Reshaping a minibinder against a DUF3055 family protein

The surface covered by the binder was a largely acidic patch on a DUF3055 family protein from Bacillaceae. It comprised a stretch of helix bearing a methionine among several carboxylates, the loop leading into that helix, and a neighbouring loop. A 94-residue minibinder lay across it, using its first and fourth helices.

Target sequence: MKNISYLKDEIQDAKAQFISFKGDNKRFDLVIFTSPFFSEDKIVLDLNTNKYSKLNQETIEKTSDVEHALHYNEMEADEFRLFVKPLLKSDS

Starting binder: SRLRRFLESFFNRFLRWLRRKGIRARVTVADLLEVGDEVVALLRQGSEAGLRRAERIFYSGIRRKSPNLSESQVRWAADQVAKNLAHDLRKAAQ

This is the structural model for those sequences.
């Protein structure tokens, strides 16, 4: 057995928000993960494509972080932003 | 056919999307279907020449039917329909 050294090895609780909605261009089945480990970002996973992106209020507006990362066309990305942007603002 | 139904669905969604962006193109799904099977095949293959041909055909159709749109609006719409169609065709082929 080889020696294994982890730079970080922590177990943390995370909130998983399961959101489904039907846009004009596709059905979105998403999981939004929130954890202090991600700081101000949330991980948004698309359960239909198995793609994800680490998003915040700034990066959700960027083509690299939505269209390219999630493999959405511009029509799908517009719908995604409409529904997901409010969920990135939540904070308590 | 499957391809025709796919294209009709896509063009309907594209025209609805344009309207939500405030662009009132007067082109119809039937007009957009004139892009033709040869060009669609090129888009499915990721052809850059196919993309430029598609854009030119879409531009001509949108320009002719939409005197209300500015040159920049017609150019943008033609670019968008070509790029989004190519993306969806390649995604469907996977």
């Amino acid at each position: 057995m080889k020696n294994i050294s982890y730079l970080k090895d922590e177990i943390q609780d995370a909130k998983a928000q399961f959101i489904s909605f039907k846009g004009d261009n596709k059905r979105f089945d998403l999981v939004i993960f929130t954890s202090p480990f991600f700081s101000e970002d949330k991980i948004v996973l698309d359960l239909n494509t198995n793609k994800y992106s680490k998003l915040n209020q700034e990066t959700i507006e960027k083509t690299s972080d939505v269209e390219h990362a999630l493999h959405y066309n511009e029509m799908e990305a517009d719908e995604f932003r409409l529904f997901v942007k409010p969920l990135l603002k939540s904070d308590s | 056919s499957r391809l025709r139904r796919f294209l009709e669905s896509f063009f309907n969604r594209f025209l609805r999307w344009l309207r939500r962006k405030g662009i009132r193109a007067r082109v119809t799904v039937a007009d957009l279907l004139e892009v033709g099977d040869e060009v669609v095949a090129l888009l499915r293959q990721g052809s850059e020449a196919g993309l430029r041909r598609a854009e030119r055909i879409f531009y001509s159709g949108i320009r002719r039917k939409s005197p209300n749109l500015s040159e920049s609006q017609v150019r943008w719409a033609a670019d968008q329909v070509a790029k989004n169609l190519a993306h969806d065709l390649r995604k469907a082929a996977q």

Every structure and binding effect described here was computed, and none was measured. Each mutant was built by making substitutions in the best binder so far, the current lead, and was then compared with it.

The first mutant combined D79G and H87F on helix 4. Asp79 had no steady contact with the target, while His87 rested against target Asn73. The pair was expected to enhance affinity, and became the current lead. Gly79 made no lasting contact either, but Phe87 spread across target His71, Tyr72 and Asn73, and binder Lys83 gained a salt bridge to target Glu74. Broader coverage of the loop was a plausible reason, though the substitutions were not tested separately.

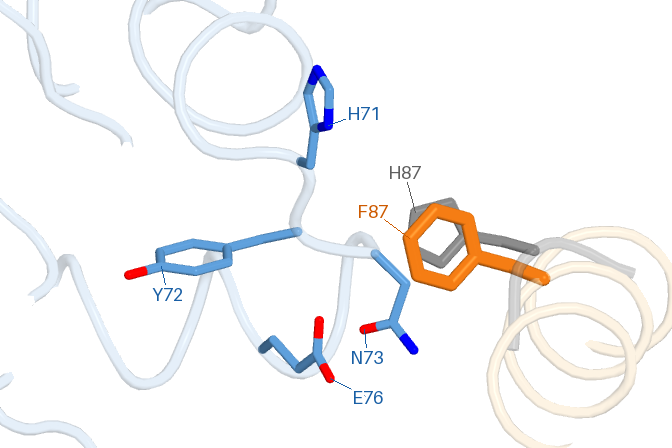
H87F beside target His71, Tyr72, Asn73 and Glu76, with the old side chain gray, the new one orange and the target's residues blue. In every panel, a dashed line is a polar contact in that particular model; the text goes by what most predictions agree on, which may be fewer bonds.

Next came K83R and F87Y. Lys83 lay against target Glu74 and paired with its charge, and Phe87 covered the target's His71 to Asn73 loop. This mutant was less likely to bind, by the model. It could not be placed confidently on the target, so no contacts explained why two conservative substitutions fared poorly.

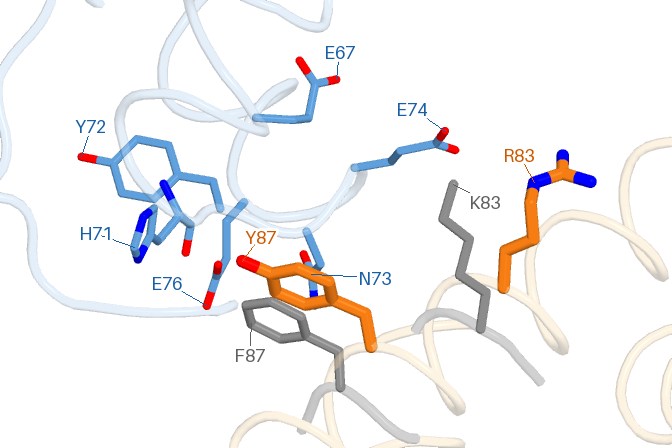
F87Y and K83R with target Glu67, His71, Tyr72, Asn73, Glu74 and Glu76.

K21D and N84L altered both contacting helices. Lys21 formed a salt bridge with target Asp78, while Asn84 touched target Asn73 and hydrogen-bonded to Glu74, including its backbone. Together they were expected to hurt badly, and no reliable pose emerged. Aspartate would put a negative charge near another, and leucine has no side-chain hydrogen bonds to offer, so either could have been responsible.

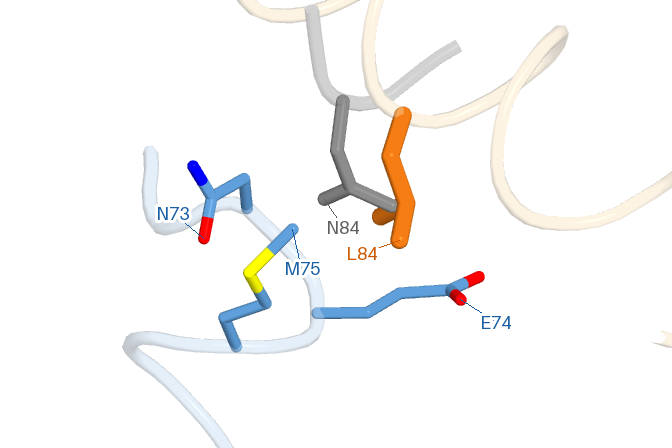
N84L with target Asn73, Glu74 and Met75.

R13A stood alone. Arg13, on helix 1, lay against target Asp24 and Asn25 and hydrogen-bonded to the latter. The mutant was expected to be a much stronger binder and became the current lead. Ala13 still touched both residues. Binder Ser9 now hydrogen-bonded to Asn25, binder Arg20 formed a salt bridge with Asp24, and binder Lys91 settled against target His71. The long arginine had probably crowded the loop, and a methyl group let its neighbours engage.

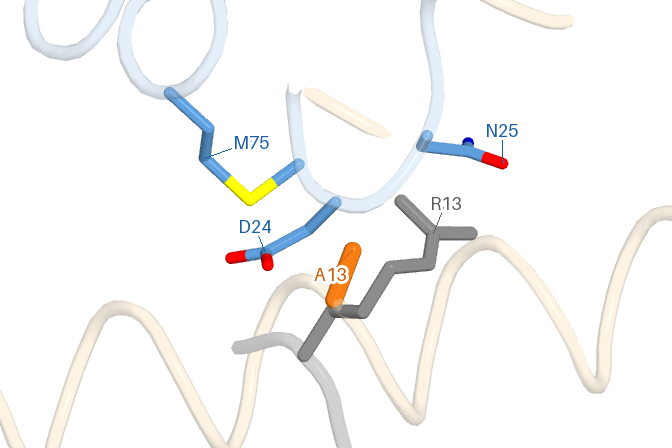
R13A with target Asp24, Asn25 and Met75.

W17F was then paired with V81A. Trp17 contacted target Glu74 and Met75 and donated a hydrogen bond to Asp78, whereas Val81 had no steady target contact. The result was more likely to bind, by the model, and both substitutions were carried forward. Phe17 packed against Met75 and Asp78, while Ala81 stayed out of the interface. Binder Arg20 added a salt bridge to Asp78 and leaned on target Glu79, and binder Asn84 reached Met75. The smaller ring may have made room for these contacts, although a contribution from V81A could not be excluded.

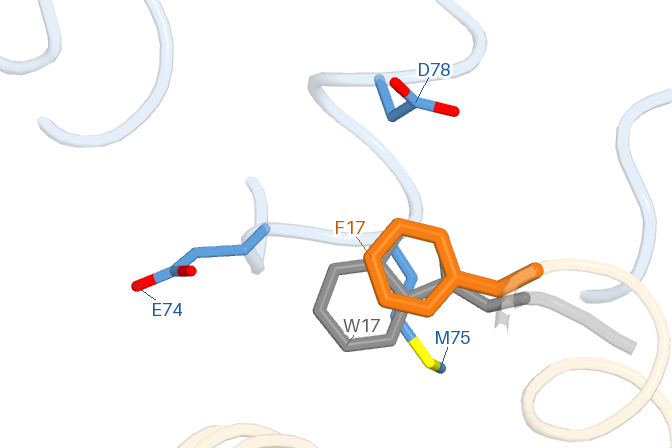
W17F with target Glu74, Met75 and Asp78.

D88Y and K91N lay toward the end of helix 4. Asp88 hydrogen-bonded to target Asn73 while sitting near the like charge of Glu76, and Lys91 bonded to the backbone of target His71. The combination was expected to reduce affinity sharply. Tyr88 touched target Asn25 and hydrogen-bonded to Glu76, but Asn91 held nothing steadily, and helix 1 lost contacts with target Asp24 and Asn25. Relieving the charge repulsion apparently did not make up for the lost bonds.

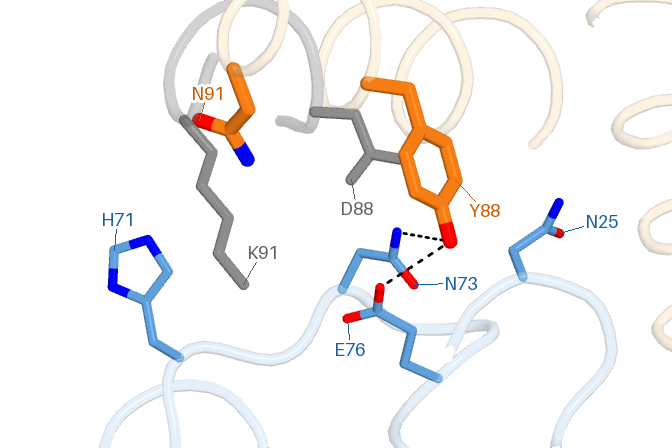
D88Y and K91N with target Asn25, His71, Asn73 and Glu76.

F87Y was also tried alone, adding a hydroxyl to the ring that covered target His71, Tyr72 and Asn73. It was expected to hurt. Tyr87 kept that packing and even hydrogen-bonded to the His71 backbone, so the contacts did not explain the outcome. Possibly the bond failed to repay the cost of stripping water from the hydroxyl.

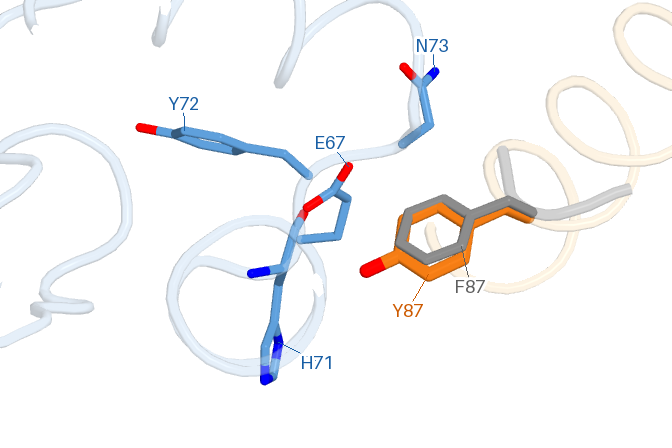
F87Y with target Glu67, His71, Tyr72 and Asn73.

Another mutant joined S9E to F17W. Ser9 hydrogen-bonded to target Asn25, and Phe17 sat on target Met75 and Asp78. A much weaker binder was expected. Glu9 only grazed Asn25. Trp17 recovered its hydrogen bond to Asp78, but binder Arg20 lost its salt bridge there and its packing on target Glu79. Both the missing serine bond and the displaced arginine may have mattered.

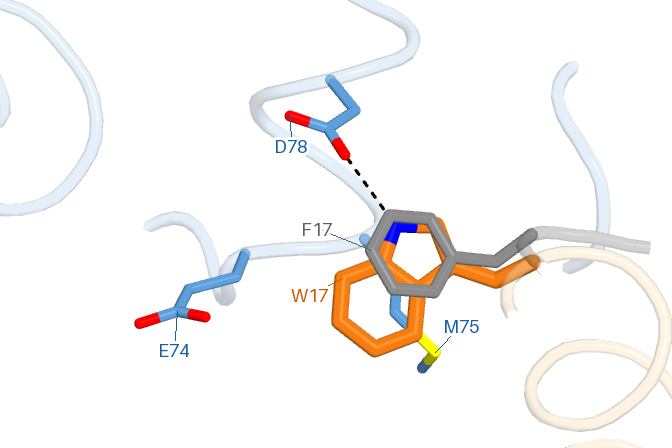
F17W with target Glu74, Met75 and Asp78.

N84V replaced an asparagine that nestled against target Asn73 and Met75 and hydrogen-bonded to the Glu74 backbone. This single substitution was expected to reduce affinity greatly. Val84 touched all of those residues but could not form the bond. Contact alone seemed insufficient here, and valine's branched shape, which suits helices poorly, may have added to the cost.

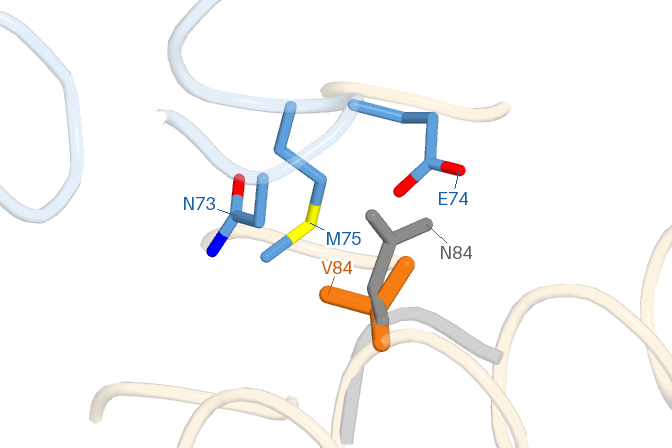
N84V with target Asn73, Glu74 and Met75.

F17W returned alongside R63K. Phe17 packed on target Met75 and Asp78, while Arg63, on helix 3, had no steady contact. The model rated this mutant less likely to bind. Lys63 remained uninvolved, and Trp17 again bonded to Asp78 while binder Arg20 lost its salt bridge to that residue and its packing on target Glu79. Binder Asn84 also left Met75. The recurring pattern suggested that tryptophan competed with Arg20 for Asp78.

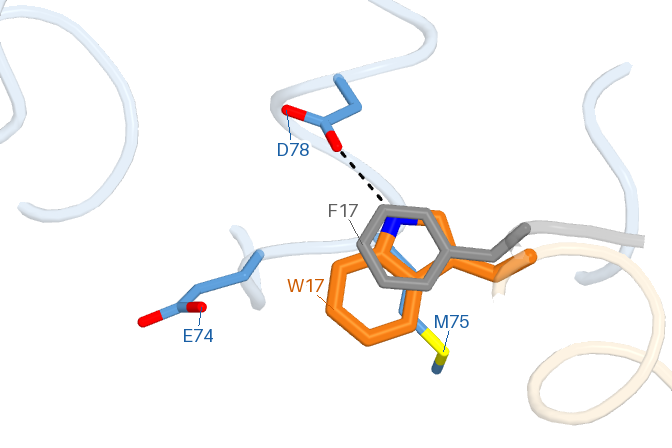
F17W with target Glu74, Met75 and Asp78.

S9R and N84Q lengthened two polar side chains, the serine bonded to target Asn25 and the asparagine bonded to the target Glu74 backbone. They were expected to hurt a great deal. Arg9 scarcely reached Asn25, Gln84 touched Glu74 without the backbone bond, and binder Arg20 let go of target Glu79. New contacts elsewhere, including a salt bridge from binder Lys91 to target Glu76, did not compensate. The original hydrogen bonds probably depended on short side chains.

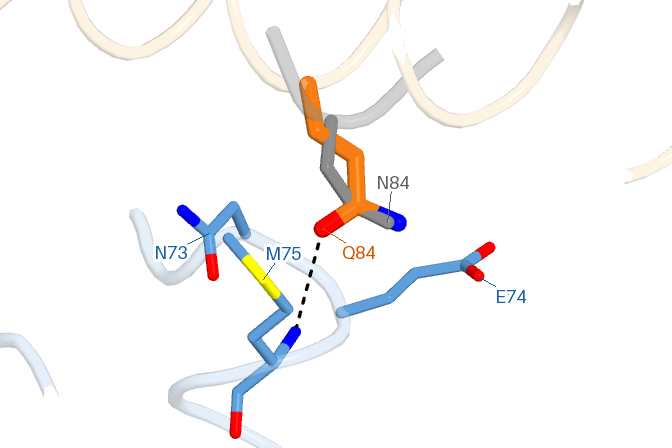
N84Q with target Asn73, Glu74 and Met75.

N84Q was next combined with Q80E. Gln80 hydrogen-bonded to target Glu74, and Asn84 held that residue's backbone. The mutant was far less likely to bind, by the model, and had no trustworthy pose. Glu80 would replace a hydrogen-bond donor with a repelling charge, perhaps compounding the extra length at position 84.

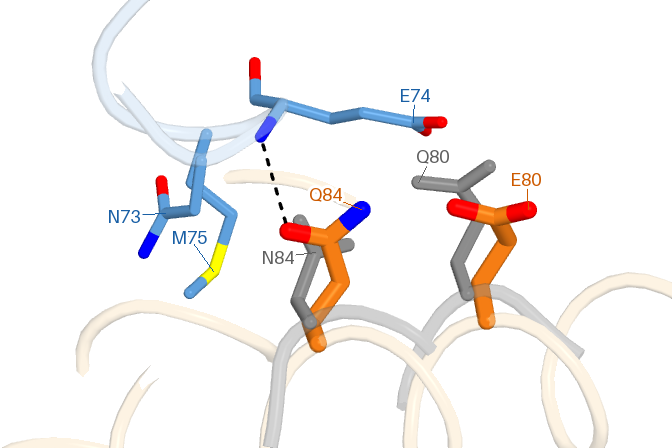
N84Q and Q80E with target Asn73, Glu74 and Met75.

R20P and Q80W followed. Arg20 made salt bridges with target Asp24, Asp78 and Glu79, and Gln80 bonded to target Glu74. A large reduction in affinity was expected, and the binding arrangement was uncertain. Proline would remove the charge and could disrupt helix 1, though the bulky Trp80 might have shared the blame.

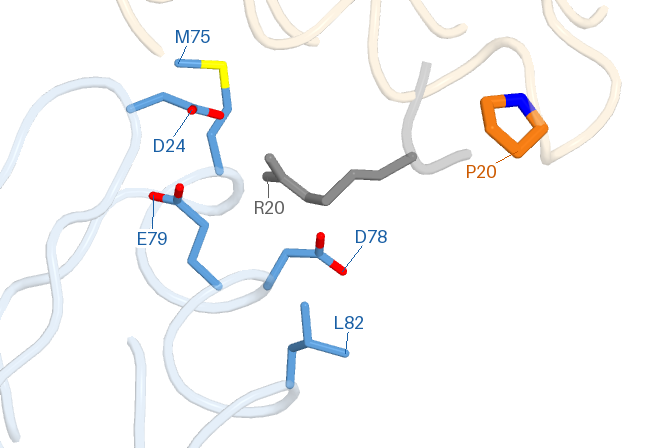
R20P, with the variant laid onto the earlier design's pose, beside target Asp24, Met75, Asp78, Glu79 and Leu82.

R16K came with Q80Y. Arg16 rested on target Asp24, and Gln80 supplied its hydrogen bond to target Glu74. This was expected to be a far weaker binder. Lys16 gained a salt bridge to Asp24, and Tyr80 packed on Glu74 and Met75, bonding to the Met75 backbone. However, binder Arg20 lost target Glu79, and binder Asn84 shifted from Met75 toward Glu74. The ring may have won its contacts by disturbing more valuable ones.

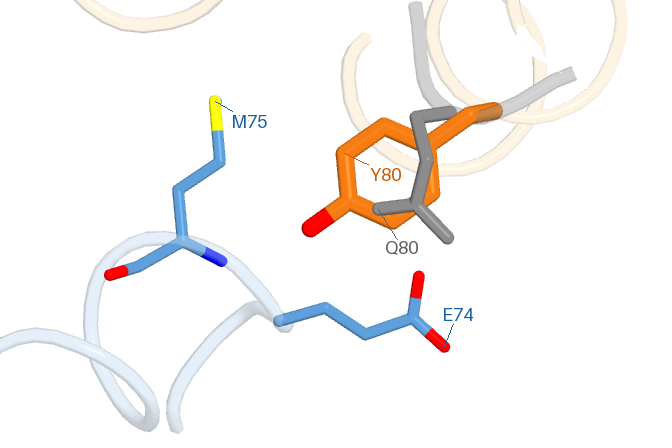
Q80Y with target Glu74 and Met75.

F10Y and R20Y introduced two tyrosines into helix 1, where Phe10 packed on target Met75 and Arg20 bridged target Asp24, Asp78 and Glu79. The pair was expected to hurt severely. Tyr10 kept its contact, but Tyr20 merely brushed target Asp78 and Leu82. Losing the positive charge amid those carboxylates was the likelier cause.

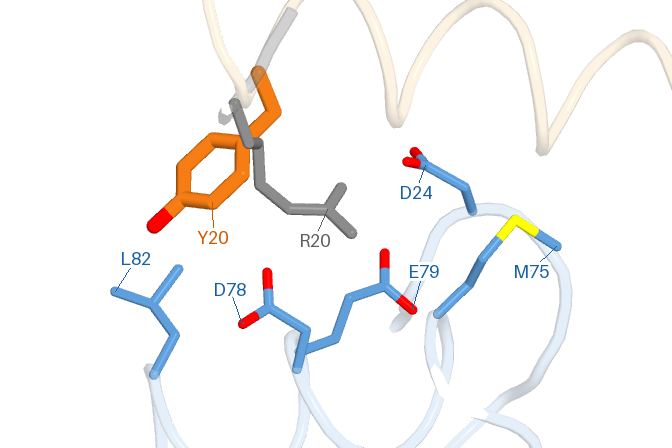
R20Y with target Asp24, Met75, Asp78, Glu79 and Leu82.

Q80H and K91Y replaced the hydrogen-bond donors to target Glu74 and to the target His71 backbone, respectively. The model made binding much less likely. His80 preserved the bond to Glu74, but Tyr91 hardly met His71, and binder Asn84 moved off target Asn73 and Met75 toward Glu74. As with Asn91 earlier, losing lysine's flexible reach to the backbone may have been costly, though His80 could also have unsettled Asn84.

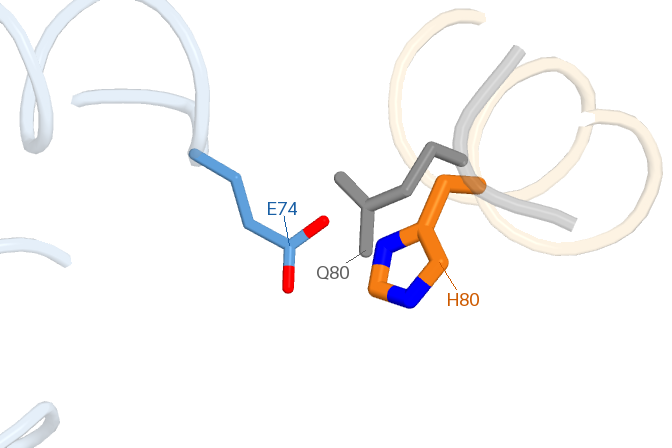
Q80H with target Glu74.

F17E exchanged the ring lying on target Met75 and Asp78 for a carboxylate. It was expected to reduce affinity substantially, and the model found no convincing placement. Glutamate presumably gave up hydrophobic packing while bringing negative charge to an already acidic helix.

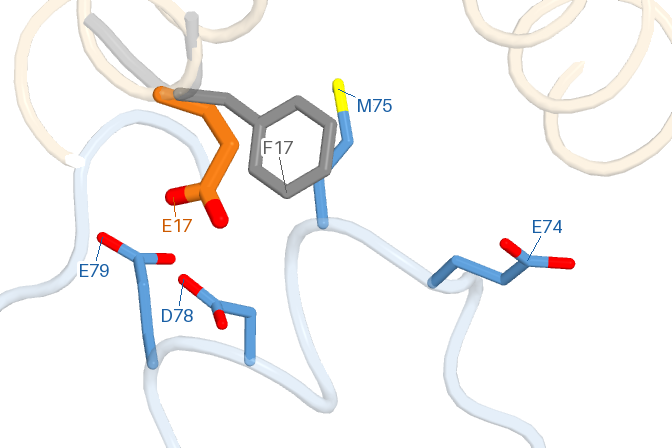
F17E, with the variant laid onto the earlier design's pose, beside target Glu74, Met75, Asp78 and Glu79.

S9V and N84W changed the residues hydrogen-bonded to target Asn25 and the target Glu74 backbone. The expected result was a much weaker binder, without a dependable pose. Valine could not stand in for serine's hydroxyl, and tryptophan was probably too large for asparagine's site, but their effects could not be separated.

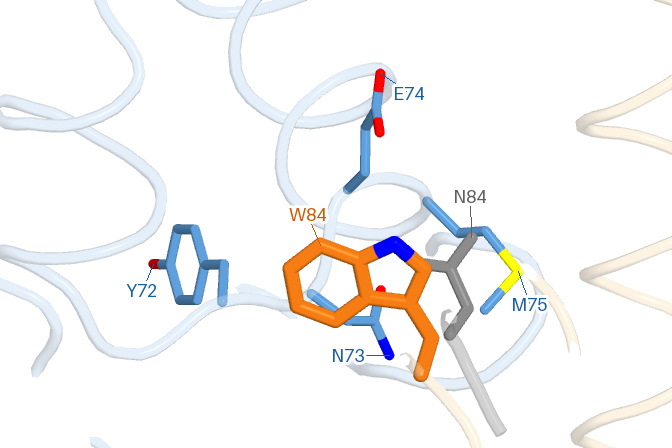
N84W with target Tyr72, Asn73, Glu74 and Met75.

F17I and N84L placed aliphatic side chains where Phe17 had packed on target Met75 and Asp78, and Asn84 had touched Met75 and bonded to the Glu74 backbone. This was expected to hurt greatly, and the pose was again unresolved. Leucine, like valine, lacked the amide for that bond, and isoleucine may have fitted less well than a flat ring.

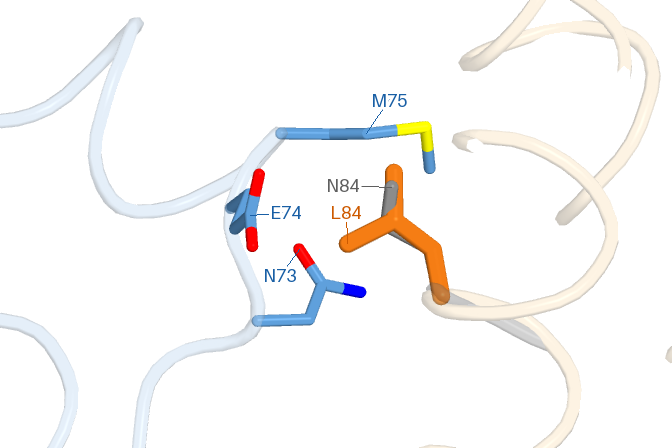
N84L, with the variant laid onto the earlier design's pose, beside target Asn73, Glu74 and Met75.

The best design overall therefore carried R13A, W17F, D79G, V81A and H87F. It was expected to be a much stronger binder than the starting design, and its interface was predicted with confidence.

Final binder: SRLRRFLESFFNAFLRFLRRKGIRARVTVADLLEVGDEVVALLRQGSEAGLRRAERIFYSGIRRKSPNLSESQVRWAAGQAAKNLAFDLRKAAQ

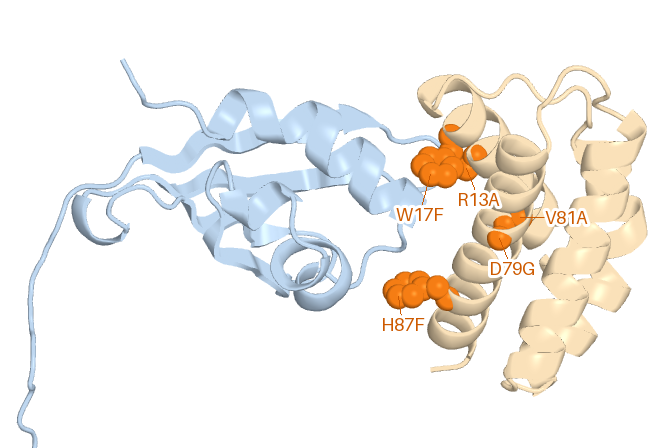
The final complex, with the target pale blue, the binder pale orange and the side chains that differ from the start shown as orange spheres.

For this target, the predictions favored hydrophobic packing on Met75, supplied by binder Phe10, Phe14 and Phe17, surrounded by positive charge: binder Arg20 facing target Asp24, Asp78 and Glu79, Lys21 facing Asp78, and Lys83 facing Glu74. They favored a small residue at binder position 13, against the target's Asp24 and Asn25 loop, and phenylalanine over tyrosine at position 87, against its His71 to Asn73 loop. The best design also kept hydrogen bonds from binder Ser9, Gln80, Asp88 and Lys91, although these were only ever changed in pairs of substitutions, and from Asn84, where every replacement tried appeared in a much poorer mutant.

The predictions argued against acidic side chains facing the target's acidic helix, bulk at binder positions 13, 17 and 80 beyond what the best design carried, and giving up Arg20 or the backbone bond of Asn84. An added contact tended not to help when it unsettled those already in place.